Interviewer: The target is an M48 family peptidase from an unclassified Candidatus Bathyarchaeota archaeon, possibly a single domain of it: MRIKNTSRYPNSDILRLVKFASKGTNSERVEMHVKNSKWAFAGRAWHDVGNSSIIKVDEQIDDLIVIRIGSPDKFPMTFKYPGLKRAPKYTVNNWKEAIVSLTAHELYHIKQRRTRKRASEIRAEIWAMKKLREYREIF

The starting design is a 69-residue minibinder: PRYIVVVEKLEELLRRLGADSHFRREEAPELLEDIVDFLSKEAGDRYRVSATLVEDDGDLYAIIIFEER

Backbone model:
């Protein structure tokens, strides 16, 4: 996975956190941009970008993830995806946990797309919670 | 200077760009920033790209302006 970081957070920490969060999913031919957010944190996968006339990436990249992370004062934050009754609730305590959960969530969506599965926010959030629990057990 | 103006529902724009069309309302301004960044790279030196959000009847629309350089 190629990472471009324009956020306020250190590159070495982001690389370590993304490597941790990507275990158990395929991150080949994925590029990730990590940016600041003014409000909280969010992630989004942009699929099939190698064929896009608008999103310009290297030809060896199939999918782009954009992650935006808020300043330290935005944490802790409790998150639940609006409008999804069965979505798990969880608290993200700091920016490191945000990187782990968002990376896991978006890589799960890439897995769904590459294996021709229906996109499911609930399954992606469950996977992100699993990786976040694993992160907390180690750190 | 010549201008090209495009108006599109943000949901449809996301879908056309290969993203899930679902988004949180608070996410929309920064999501549009990312779209403008993509369009600006594609436009190169031909156009300056800017955009704004407009709400109409509960839907969010992107108004995208391509200004000839």
């Amino acid at each position: 996975m190629r990472i471009k970081n324009t956020s306020r957070y250190p590159n070495s920490d982001i690389l370590r956190l993304v490597k941790f969060a990507s275990k158990g999913t395929n991150s080949e031919r994925v590029e990730m941009h990590v940016k600041n957010s003014k409000w909280a944190f969010a992630g989004r996968a942009w699929h099939d970008v190698g064929n896009s006339s608008i999103i310009k990436v290297d030809e060896q990249i199939d999918d782009l993830i954009v992650i935006r992370i808020g300043s330290p004062d935005k944490f802790p934050m409790t998150f639940k995806y609006p409008g999804l009754k069965r979505a798990p609730k969880y608290t993200v305590n700091n920016w490191k946990e945000a990187i782990v959960s968002l990376t896991a969530h978006e890589l799960y969506h890439i897995k769904q797309r590459r294996t021709r599965k229906r996109a499911s926010e609930i399954r992606a959030e469950i996977w992100a919670m699993k990786k976040l629990r694993e992160y907390r057990e180690i750190f | 200077p010549r201008y090209i103006v495009v108006v599109e529902k943000l949901e449809e724009l996301l879908r056309r760009l290969g993203a899930d069309s679902h988004f949180r309302r608070e996410e929309a301004p920064e999501l549009l920033e990312d779209i403008v960044d993509f369009l600006s790279k594609e436009a190169g030196d031909r156009y300056r790209v800017s955009a704004t959000l407009v709400e109409d009847d509960g839907d969010l629309y992107a108004i995208i302006i391509f200004e000839e350089r």

Where do they meet?

Designer: The binder lays two helices and their connecting loop against target strands bearing Arg44, Trp46 and Arg68, with Trp39 and Ile54 on nearby loops. Every structure and outcome here comes from a structural model, so it is plausible but untested by experiment. Each round is compared with the parent sequence, the best design so far. Substitutions are always in the binder, and the partners a binder residue touches are the target's.

Interviewer: Round one is His22 to Tyr. What does the histidine do?

Designer: It sits in the loop, making a backbone hydrogen bond to the target's Arg44. The substitution is computed to be neutral. Tyrosine keeps that bond and reaches Tyr81 and Pro82, but the binder's Arg24 loses Pro82, so the gain and loss may cancel.

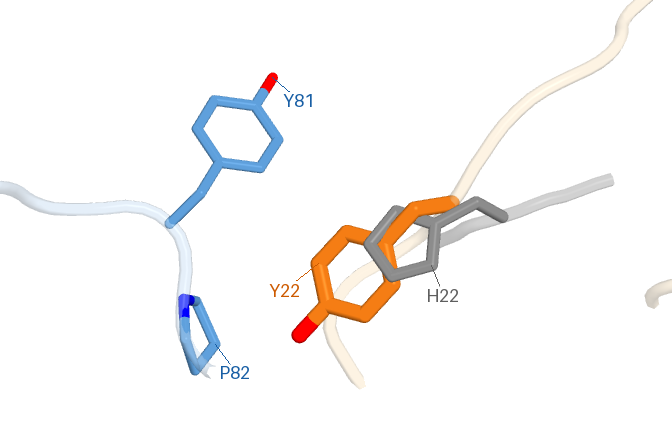
His22 to Tyr beside the target's Tyr81 and Pro82, with the old side chain gray, the new one orange and target residues blue. Each close-up shows one of several predicted models, with close polar atoms joined by dashes; some don't hold up in repeat predictions, and the text doesn't count them.

Interviewer: What about Ile35 to Val?

Designer: Ile35, in the second helix, rests against the target's Trp46. Shortening it is computed to make little difference, and the parent stays. Valine only grazes the ring, which suggests this contact contributes little.

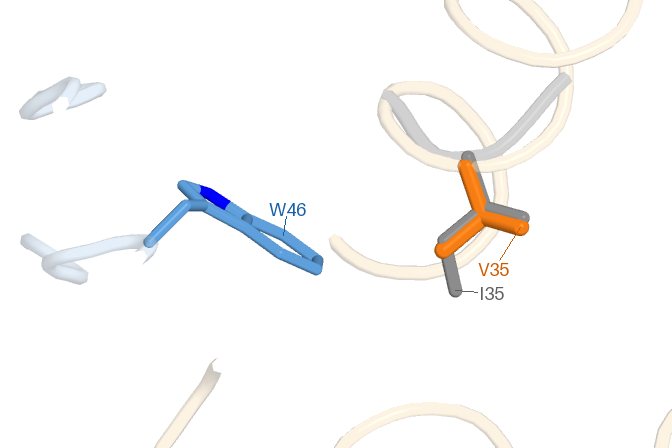
Ile35 to Val with the target's Trp46.

Interviewer: Next come Ala19 to Met, His22 to Tyr, Arg24 to Met and Glu27 to Val together.

Designer: In the loop, Ala19 touches Arg44 and Trp46, His22 bonds to Arg44, and Arg24 contacts Trp39, Pro82 and the Phe41 backbone. Glu27, in the second helix, touches Ala42 and forms a salt bridge with Arg44. The set is computed to be strongly unfavorable, and the model cannot place the binder reliably. Tyr22 is tolerated alone, so crowding at 19 or lost polar contacts at 24 and 27 seem likelier causes.

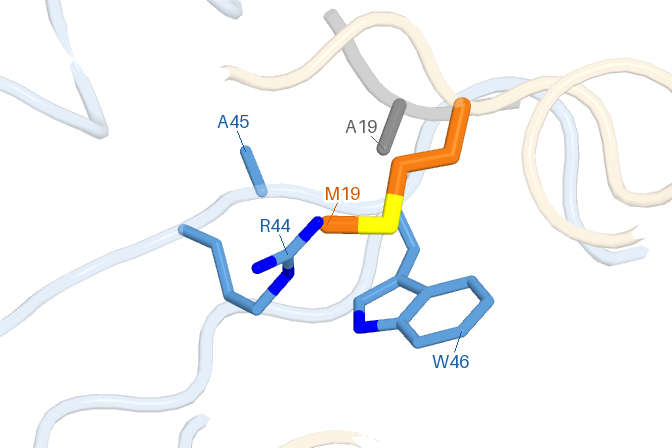
Ala19 to Met near the target's Arg44, Ala45 and Trp46.

Interviewer: And Glu42 to Ile?

Designer: Glu42, late in the second helix, leans on the target's Ile54 and Lys56. The outcome is computed to be neutral. Isoleucine keeps both contacts, and the binder's Glu26 gains a backbone hydrogen bond to Trp39. Charge appears optional here.

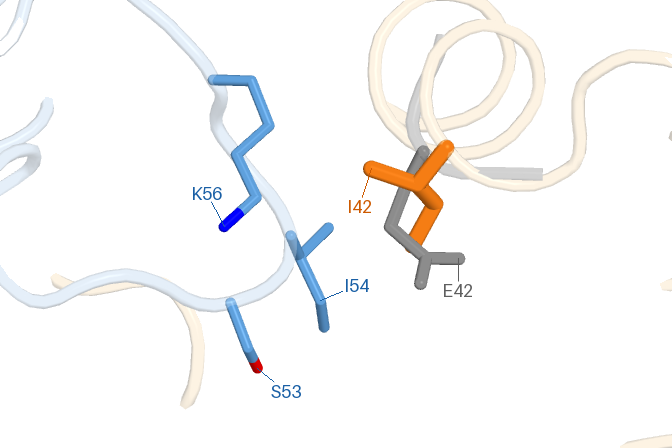
Glu42 to Ile beside the target's Ser53, Ile54 and Lys56.

Interviewer: How does Leu39 to Tyr fare?

Designer: Leu39, on the same helix, touches the target's Ile54. Tyrosine is computed to be favorable, and this variant becomes the parent sequence. Its partner is still Ile54, so the contacts alone don't explain the gain. Perhaps a broad ring covers that hydrophobic side chain better.

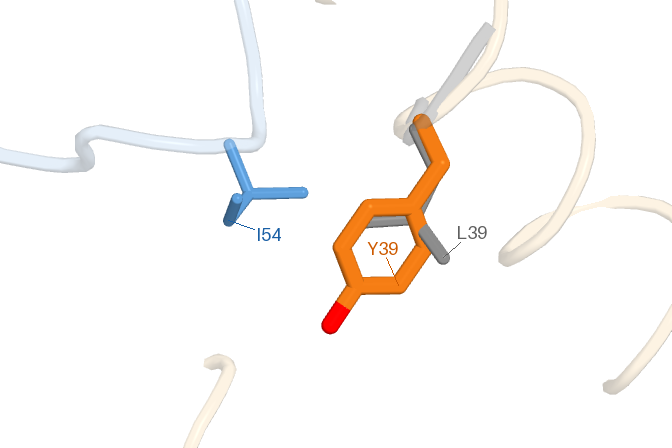
Leu39 to Tyr against the target's Ile54.

Interviewer: Round six combines Glu27 to Thr, Glu33 to Gln, Ile35 to Val and Tyr39 to Arg.

Designer: All lie in the second helix. Glu27 pairs with Arg44 and touches Trp39 and Ala42, Glu33 pairs with Arg68, Ile35 meets Trp46, and Tyr39 covers Ile54. Together they are computed to be highly unfavorable, leaving no dependable binding pose. Removing two acids and adding an arginine probably suits this positively charged surface poorly, though no single substitution can be blamed.

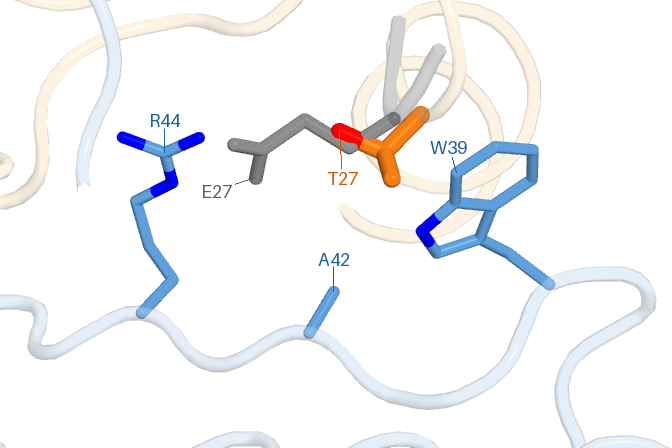
Glu27 to Thr near the target's Trp39, Ala42 and Arg44.

Interviewer: What happens with Asp34 to Ser?

Designer: Asp34, midway along the second helix, forms salt bridges with the target's Lys35 and Arg68. This one is computed to be unfavorable. Serine offers only a hydrogen bond to Arg68, and the binder's Glu27 loses Ala42. It likely gives up the charge pairing without supplying any packing in return.

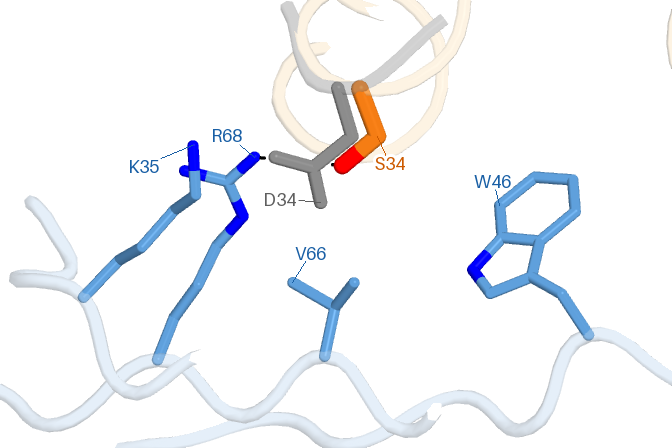
Asp34 to Ser among the target's Lys35, Trp46, Val66 and Arg68.

Interviewer: And Asp37 to Glu, a helical turn along?

Designer: Asp37 pairs with the target's Lys35. The longer acid is computed to be neutral, so it is not adopted. The salt bridge survives, presumably because the flexible lysine accommodates either length.

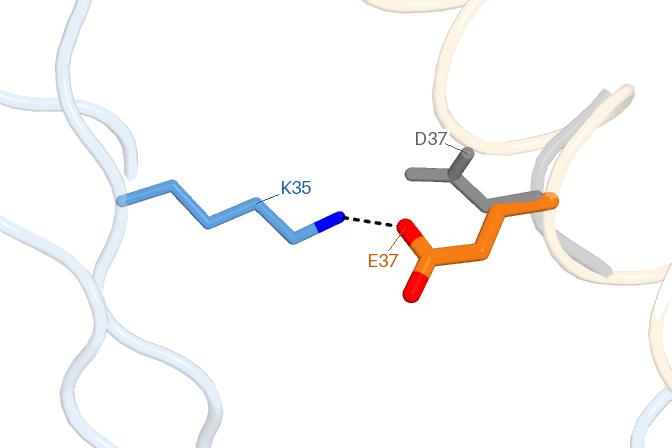
Asp37 to Glu with the target's Lys35.

Interviewer: Now Gly18 to Leu, Ala19 to Tyr, Glu30 to Leu and Phe38 to Val.

Designer: The loop's Gly18 bonds backbone to backbone with His47, and Ala19 touches Arg44 and Trp46. In the second helix, Glu30 hydrogen-bonds to Ser37, Trp39 and the Lys38 backbone and lies against Arg68, while Phe38 contacts Trp46, Ile55 and Leu64. The combination is computed to be very unfavorable.

The binder shifts. Leu18 now meets Arg44 and Trp46, while Tyr19 reaches His47, His109, Gln112 and Ala119. Leu30 touches Trp39 and Arg68 but loses the Ser37 bond, and Val38 touches Trp46 and Val49, abandoning Ile55 and Leu64. The bulkier loop may push the binder out of register, but the effects can't be separated.

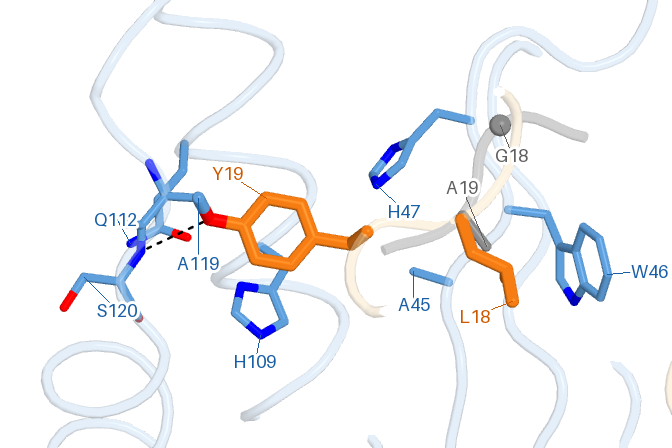
Ala19 to Tyr and Gly18 to Leu near the target's Trp46, His47, His109, Gln112 and Ala119.

Interviewer: What of Leu31 to Tyr?

Designer: Leu31, in the second helix, lies against the target's Arg44. The model computes the substitution to be unfavorable. Tyrosine keeps that contact, and the binder's Arg24 and Asp34 pick up Tyr81 and Val66, but Glu27 loses its salt bridge to Arg44. The ring may disturb that pairing.

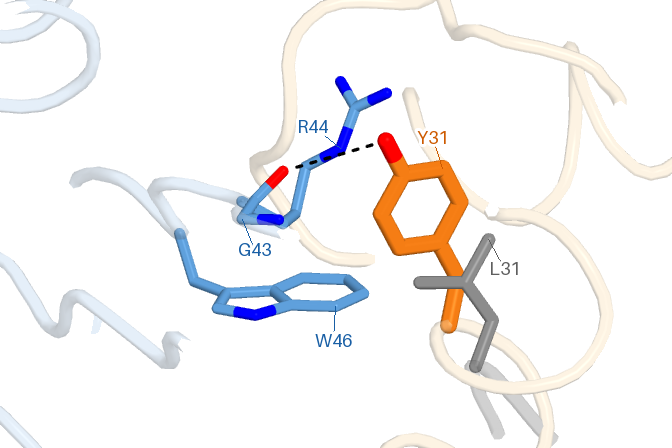
Leu31 to Tyr beside the target's Gly43, Arg44 and Trp46.

Interviewer: Round eleven revisits His22 to Tyr, now with Tyr39 present.

Designer: His22 still makes its backbone bond to the target's Arg44. Again the change is computed to be neutral. Tyrosine keeps the bond, touches Tyr81 and Glu121, and hydrogen-bonds to the Pro82 backbone, while the binder's Glu27 loses Ala42. Added contacts at this edge seem to bring no net benefit.

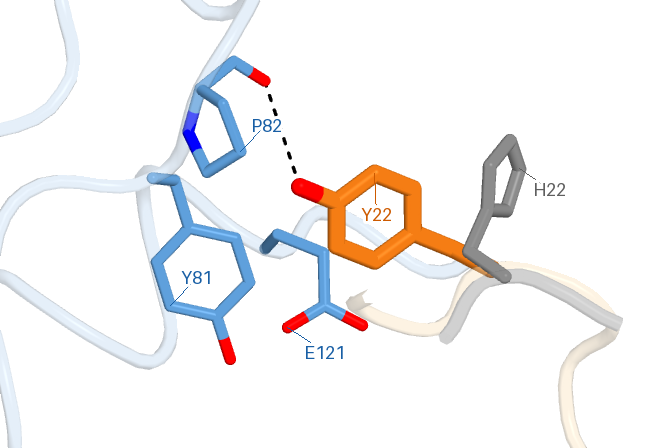
His22 to Tyr with the target's Tyr81, Pro82 and Glu121.

Interviewer: Take Arg24 to Lys, Glu27 to Ala, Glu30 to Arg and Glu33 to Arg.

Designer: Arg24 touches the target's Trp39, Phe79 and Pro82. Glu27 and Glu33 pair with Arg44 and Arg68, and Glu30 bonds to the loop from Ser37 to Trp39. This group is computed to be severely unfavorable, with no trustworthy placement of the binder. Repulsion is a reasonable guess, since three acids vanish and new arginines appear near the target's Arg68.

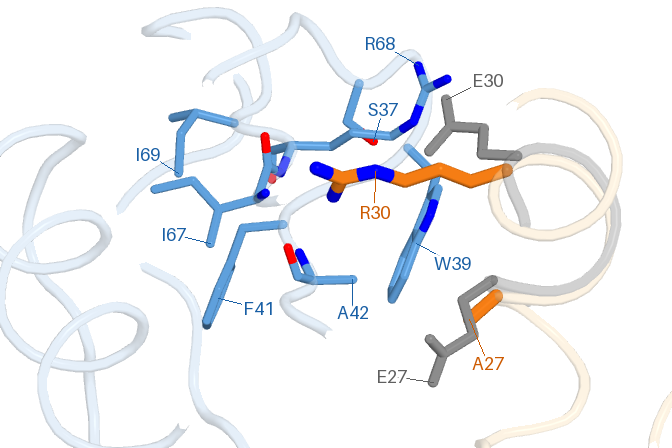
Glu30 to Arg and Glu27 to Ala, overlaid on the parent's pose, near the target's Ser37, Trp39, Ala42 and Arg68.

Interviewer: How about Leu14 to Val, Asp20 to Glu, Arg24 to Asn and Glu30 to Ala?

Designer: Leu14, in the first helix, touches Arg44 and Trp46. The loop's Asp20 makes a backbone bond to Arg44 and sits near the like-charged Glu121. Arg24 and Glu30 have the partners just described. The round is computed to be unfavorable, and the pose moves. Val14 keeps its partners, and Glu20 keeps its bond and touches Ala119. Asn24 retains only Pro82 and Ala30 only Trp39, so a looser hold around the target's Trp39 loop may contribute.

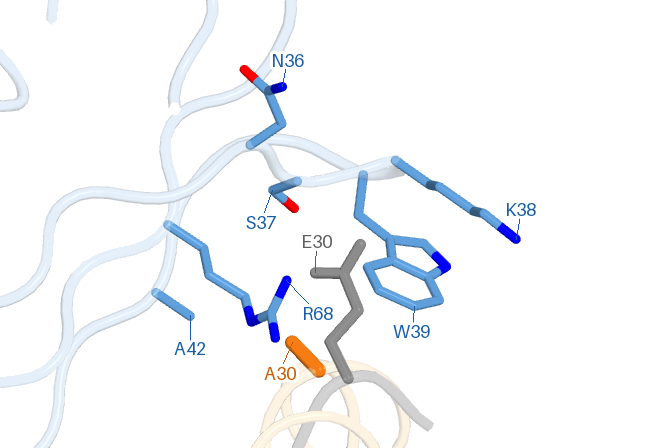
Glu30 to Ala near the target's Ser37, Lys38, Trp39, Ala42 and Arg68.

Interviewer: What does Phe38 to Trp do?

Designer: Phe38 sits in the hydrophobic patch formed by the target's Trp46, Ile55 and Leu64. Tryptophan is computed to be about equivalent, so phenylalanine stays. The larger ring keeps those partners and adds Ile54, while the binder's Asp37 loses its bridge to Lys35. The patch apparently has room for it.

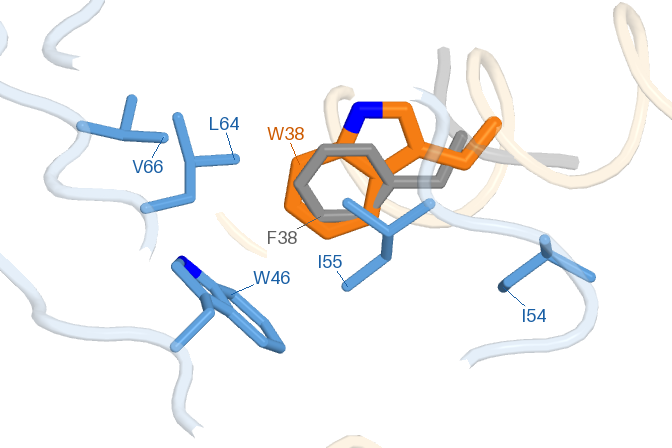
Phe38 to Trp among the target's Trp46, Ile54, Ile55, Leu64 and Val66.

Interviewer: Suppose Phe38 to Trp comes with Leu17 to Val, Gly18 to Met and Asp34 to Val.

Designer: Leu17, in the first helix, touches Trp46 and Ile54, and Gly18 bonds to His47. Asp34 pairs with Lys35 and Arg68, and Phe38 fills its patch. These are computed to be strongly unfavorable, and the binder's position becomes uncertain. Since Trp38 is tolerated alone, suspicion falls on reduced packing at 17, a side chain where glycine may let the loop turn, or lost polarity at 34.

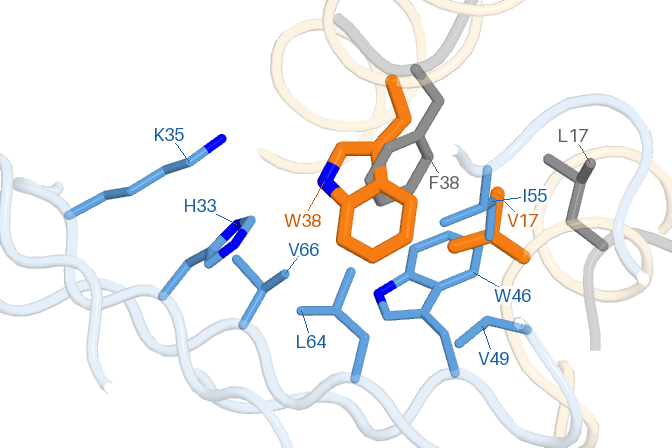
Phe38 to Trp and Leu17 to Val, overlaid on the parent's pose, near the target's Trp46, Val49, Ile55 and Leu64.

Interviewer: And Phe38 to Tyr alone?

Designer: The parent's ring touches the target's Trp46, Ile55 and Leu64. Adding a hydroxyl is computed to be very unfavorable. Tyrosine keeps Trp46 and Ile55 and gains Ile54, but loses Leu64. Elsewhere, the binder's Arg24 loses Phe79 and Asp37 loses Lys35. Tryptophan also costs that salt bridge and is larger, so the likelier problem is a polar tip pointing into a hydrophobic patch.

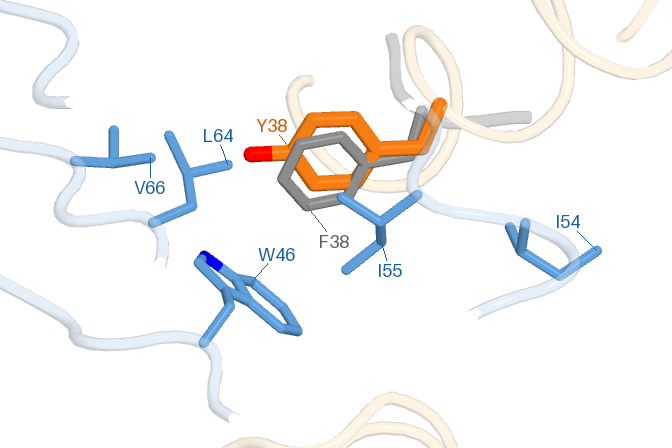
Phe38 to Tyr among the target's Trp46, Ile54, Ile55, Leu64 and Val66.

Interviewer: Round seventeen has Ala19 to Glu, Glu26 to Asp, Glu30 to Gln and Glu33 to Asp.

Designer: Ala19 tucks against Arg44 and Trp46. In the second helix, Glu26 touches Trp39, Glu30 bonds to the Ser37 loop, and Glu33 pairs with Arg68. The result is computed to be highly unfavorable, without a credible pose. Net charge is unchanged, so placement may matter: Glu19 could be too bulky, or too near the target's Glu121. The other substitutions could contribute as well.

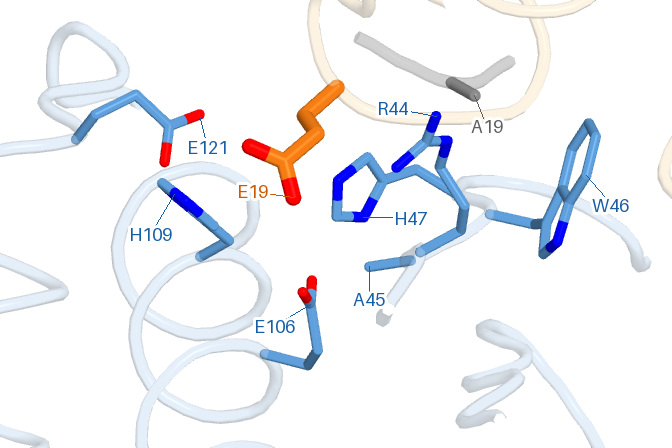
Ala19 to Glu near the target's Arg44, Trp46, His47, Glu106 and Glu121.

Interviewer: Then Gly18 to Ile, Glu30 to Tyr, Leu31 to Asp and Glu33 to Asp?

Designer: Gly18 bonds to the target's His47, Glu30 to the Ser37 loop, Leu31 rests on Arg44, and Glu33 pairs with Arg68. This set is computed to be severely unfavorable, and no convincing complex emerges. A branched residue may strain the loop at 18, and Asp31 removes hydrophobic packing, but neither is tested alone.

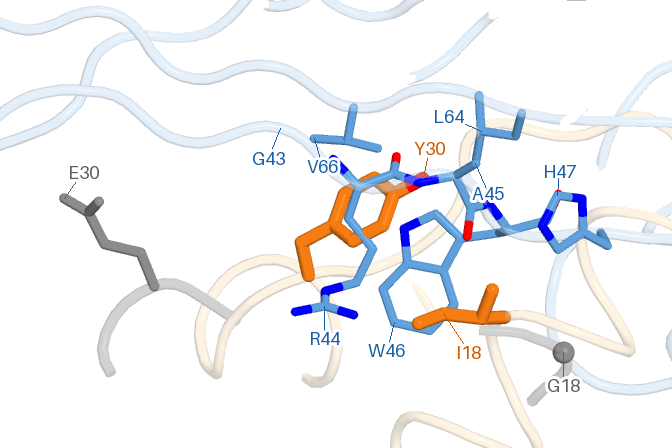
Glu30 to Tyr and Gly18 to Ile, overlaid on the parent's pose, with the target's Arg44, Trp46, His47 and Val66.

Interviewer: What about Tyr3 to Arg, Glu30 to Asp, Asp34 to Thr and Ala43 to Tyr?

Designer: Tyr3, in the first strand, and Ala43, in the second helix, have no lasting target contact. Glu30 bonds to the Ser37 loop, and Asp34 pairs with Lys35 and Arg68. The combination is computed to be favorable and becomes the parent sequence.

Arg3 still has no steady partner. Asp30 keeps the Ser37 bond and touches Trp39, Ala42 and Arg68. Thr34 hydrogen-bonds to Arg68 as serine does, but also packs against Trp46 and Val66, plausibly thanks to its methyl group. Tyr43 reaches Ile54. Meanwhile, the binder's Pro29 meets Trp39, Glu33 packs against Arg68, and Asp37 gains a salt bridge to Arg68, perhaps compensating for Asp34. No one substitution can take the credit.

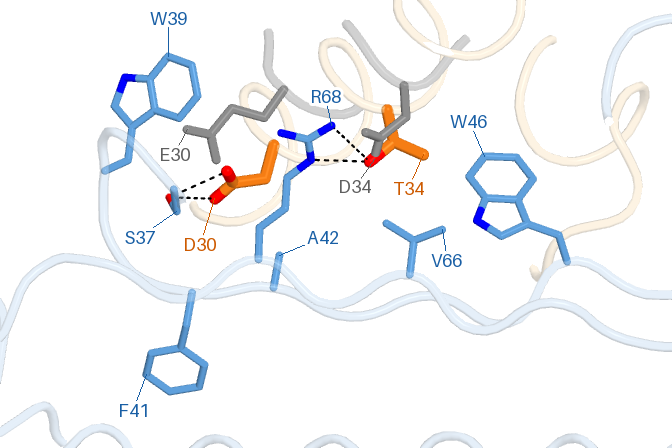
Glu30 to Asp and Asp34 to Thr with the target's Ser37, Trp39, Ala42, Trp46, Val66 and Arg68.

Interviewer: Which design is best overall?

Designer: That one, carrying Arg3, Asp30, Thr34, Tyr39 and Tyr43. It is computed to be favorable relative to the start, with a confidently modelled interface: PRRIVVVEKLEELLRRLGADSHFRREEAPDLLETIVDFYSKEYGDRYRVSATLVEDDGDLYAIIIFEER

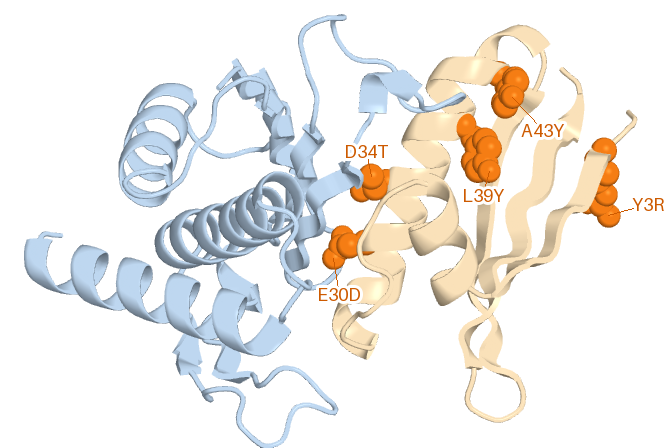
The final complex, with the target pale blue, the binder pale orange and side chains that differ from the start as orange spheres.

Interviewer: So what does this target want from a binder?

Designer: The predictions favor hydrophobic cover for the target's Trp46 and Ile54, from the binder's Leu14, Leu17, Phe38 and Tyr39, with Tyr43 in support. Position 38 suits phenylalanine or tryptophan. Around that core, they favor binder acids at 27, 33 and 37 facing the target's Arg44, Arg68 and Lys35, and one at 30 bonding to Ser37. Position 34 takes aspartate, or threonine in the final combination. The binder's loop makes backbone bonds to Arg44 and His47 and seems best with small residues at 18 and 19, though that evidence comes only from combined substitutions. Positions 22, 35 and 42 tolerate some change.

The predictions disfavor tyrosine at 31 or 38, serine at 34, and combinations that strip acids from the second helix or add positive charge opposite the target's arginines.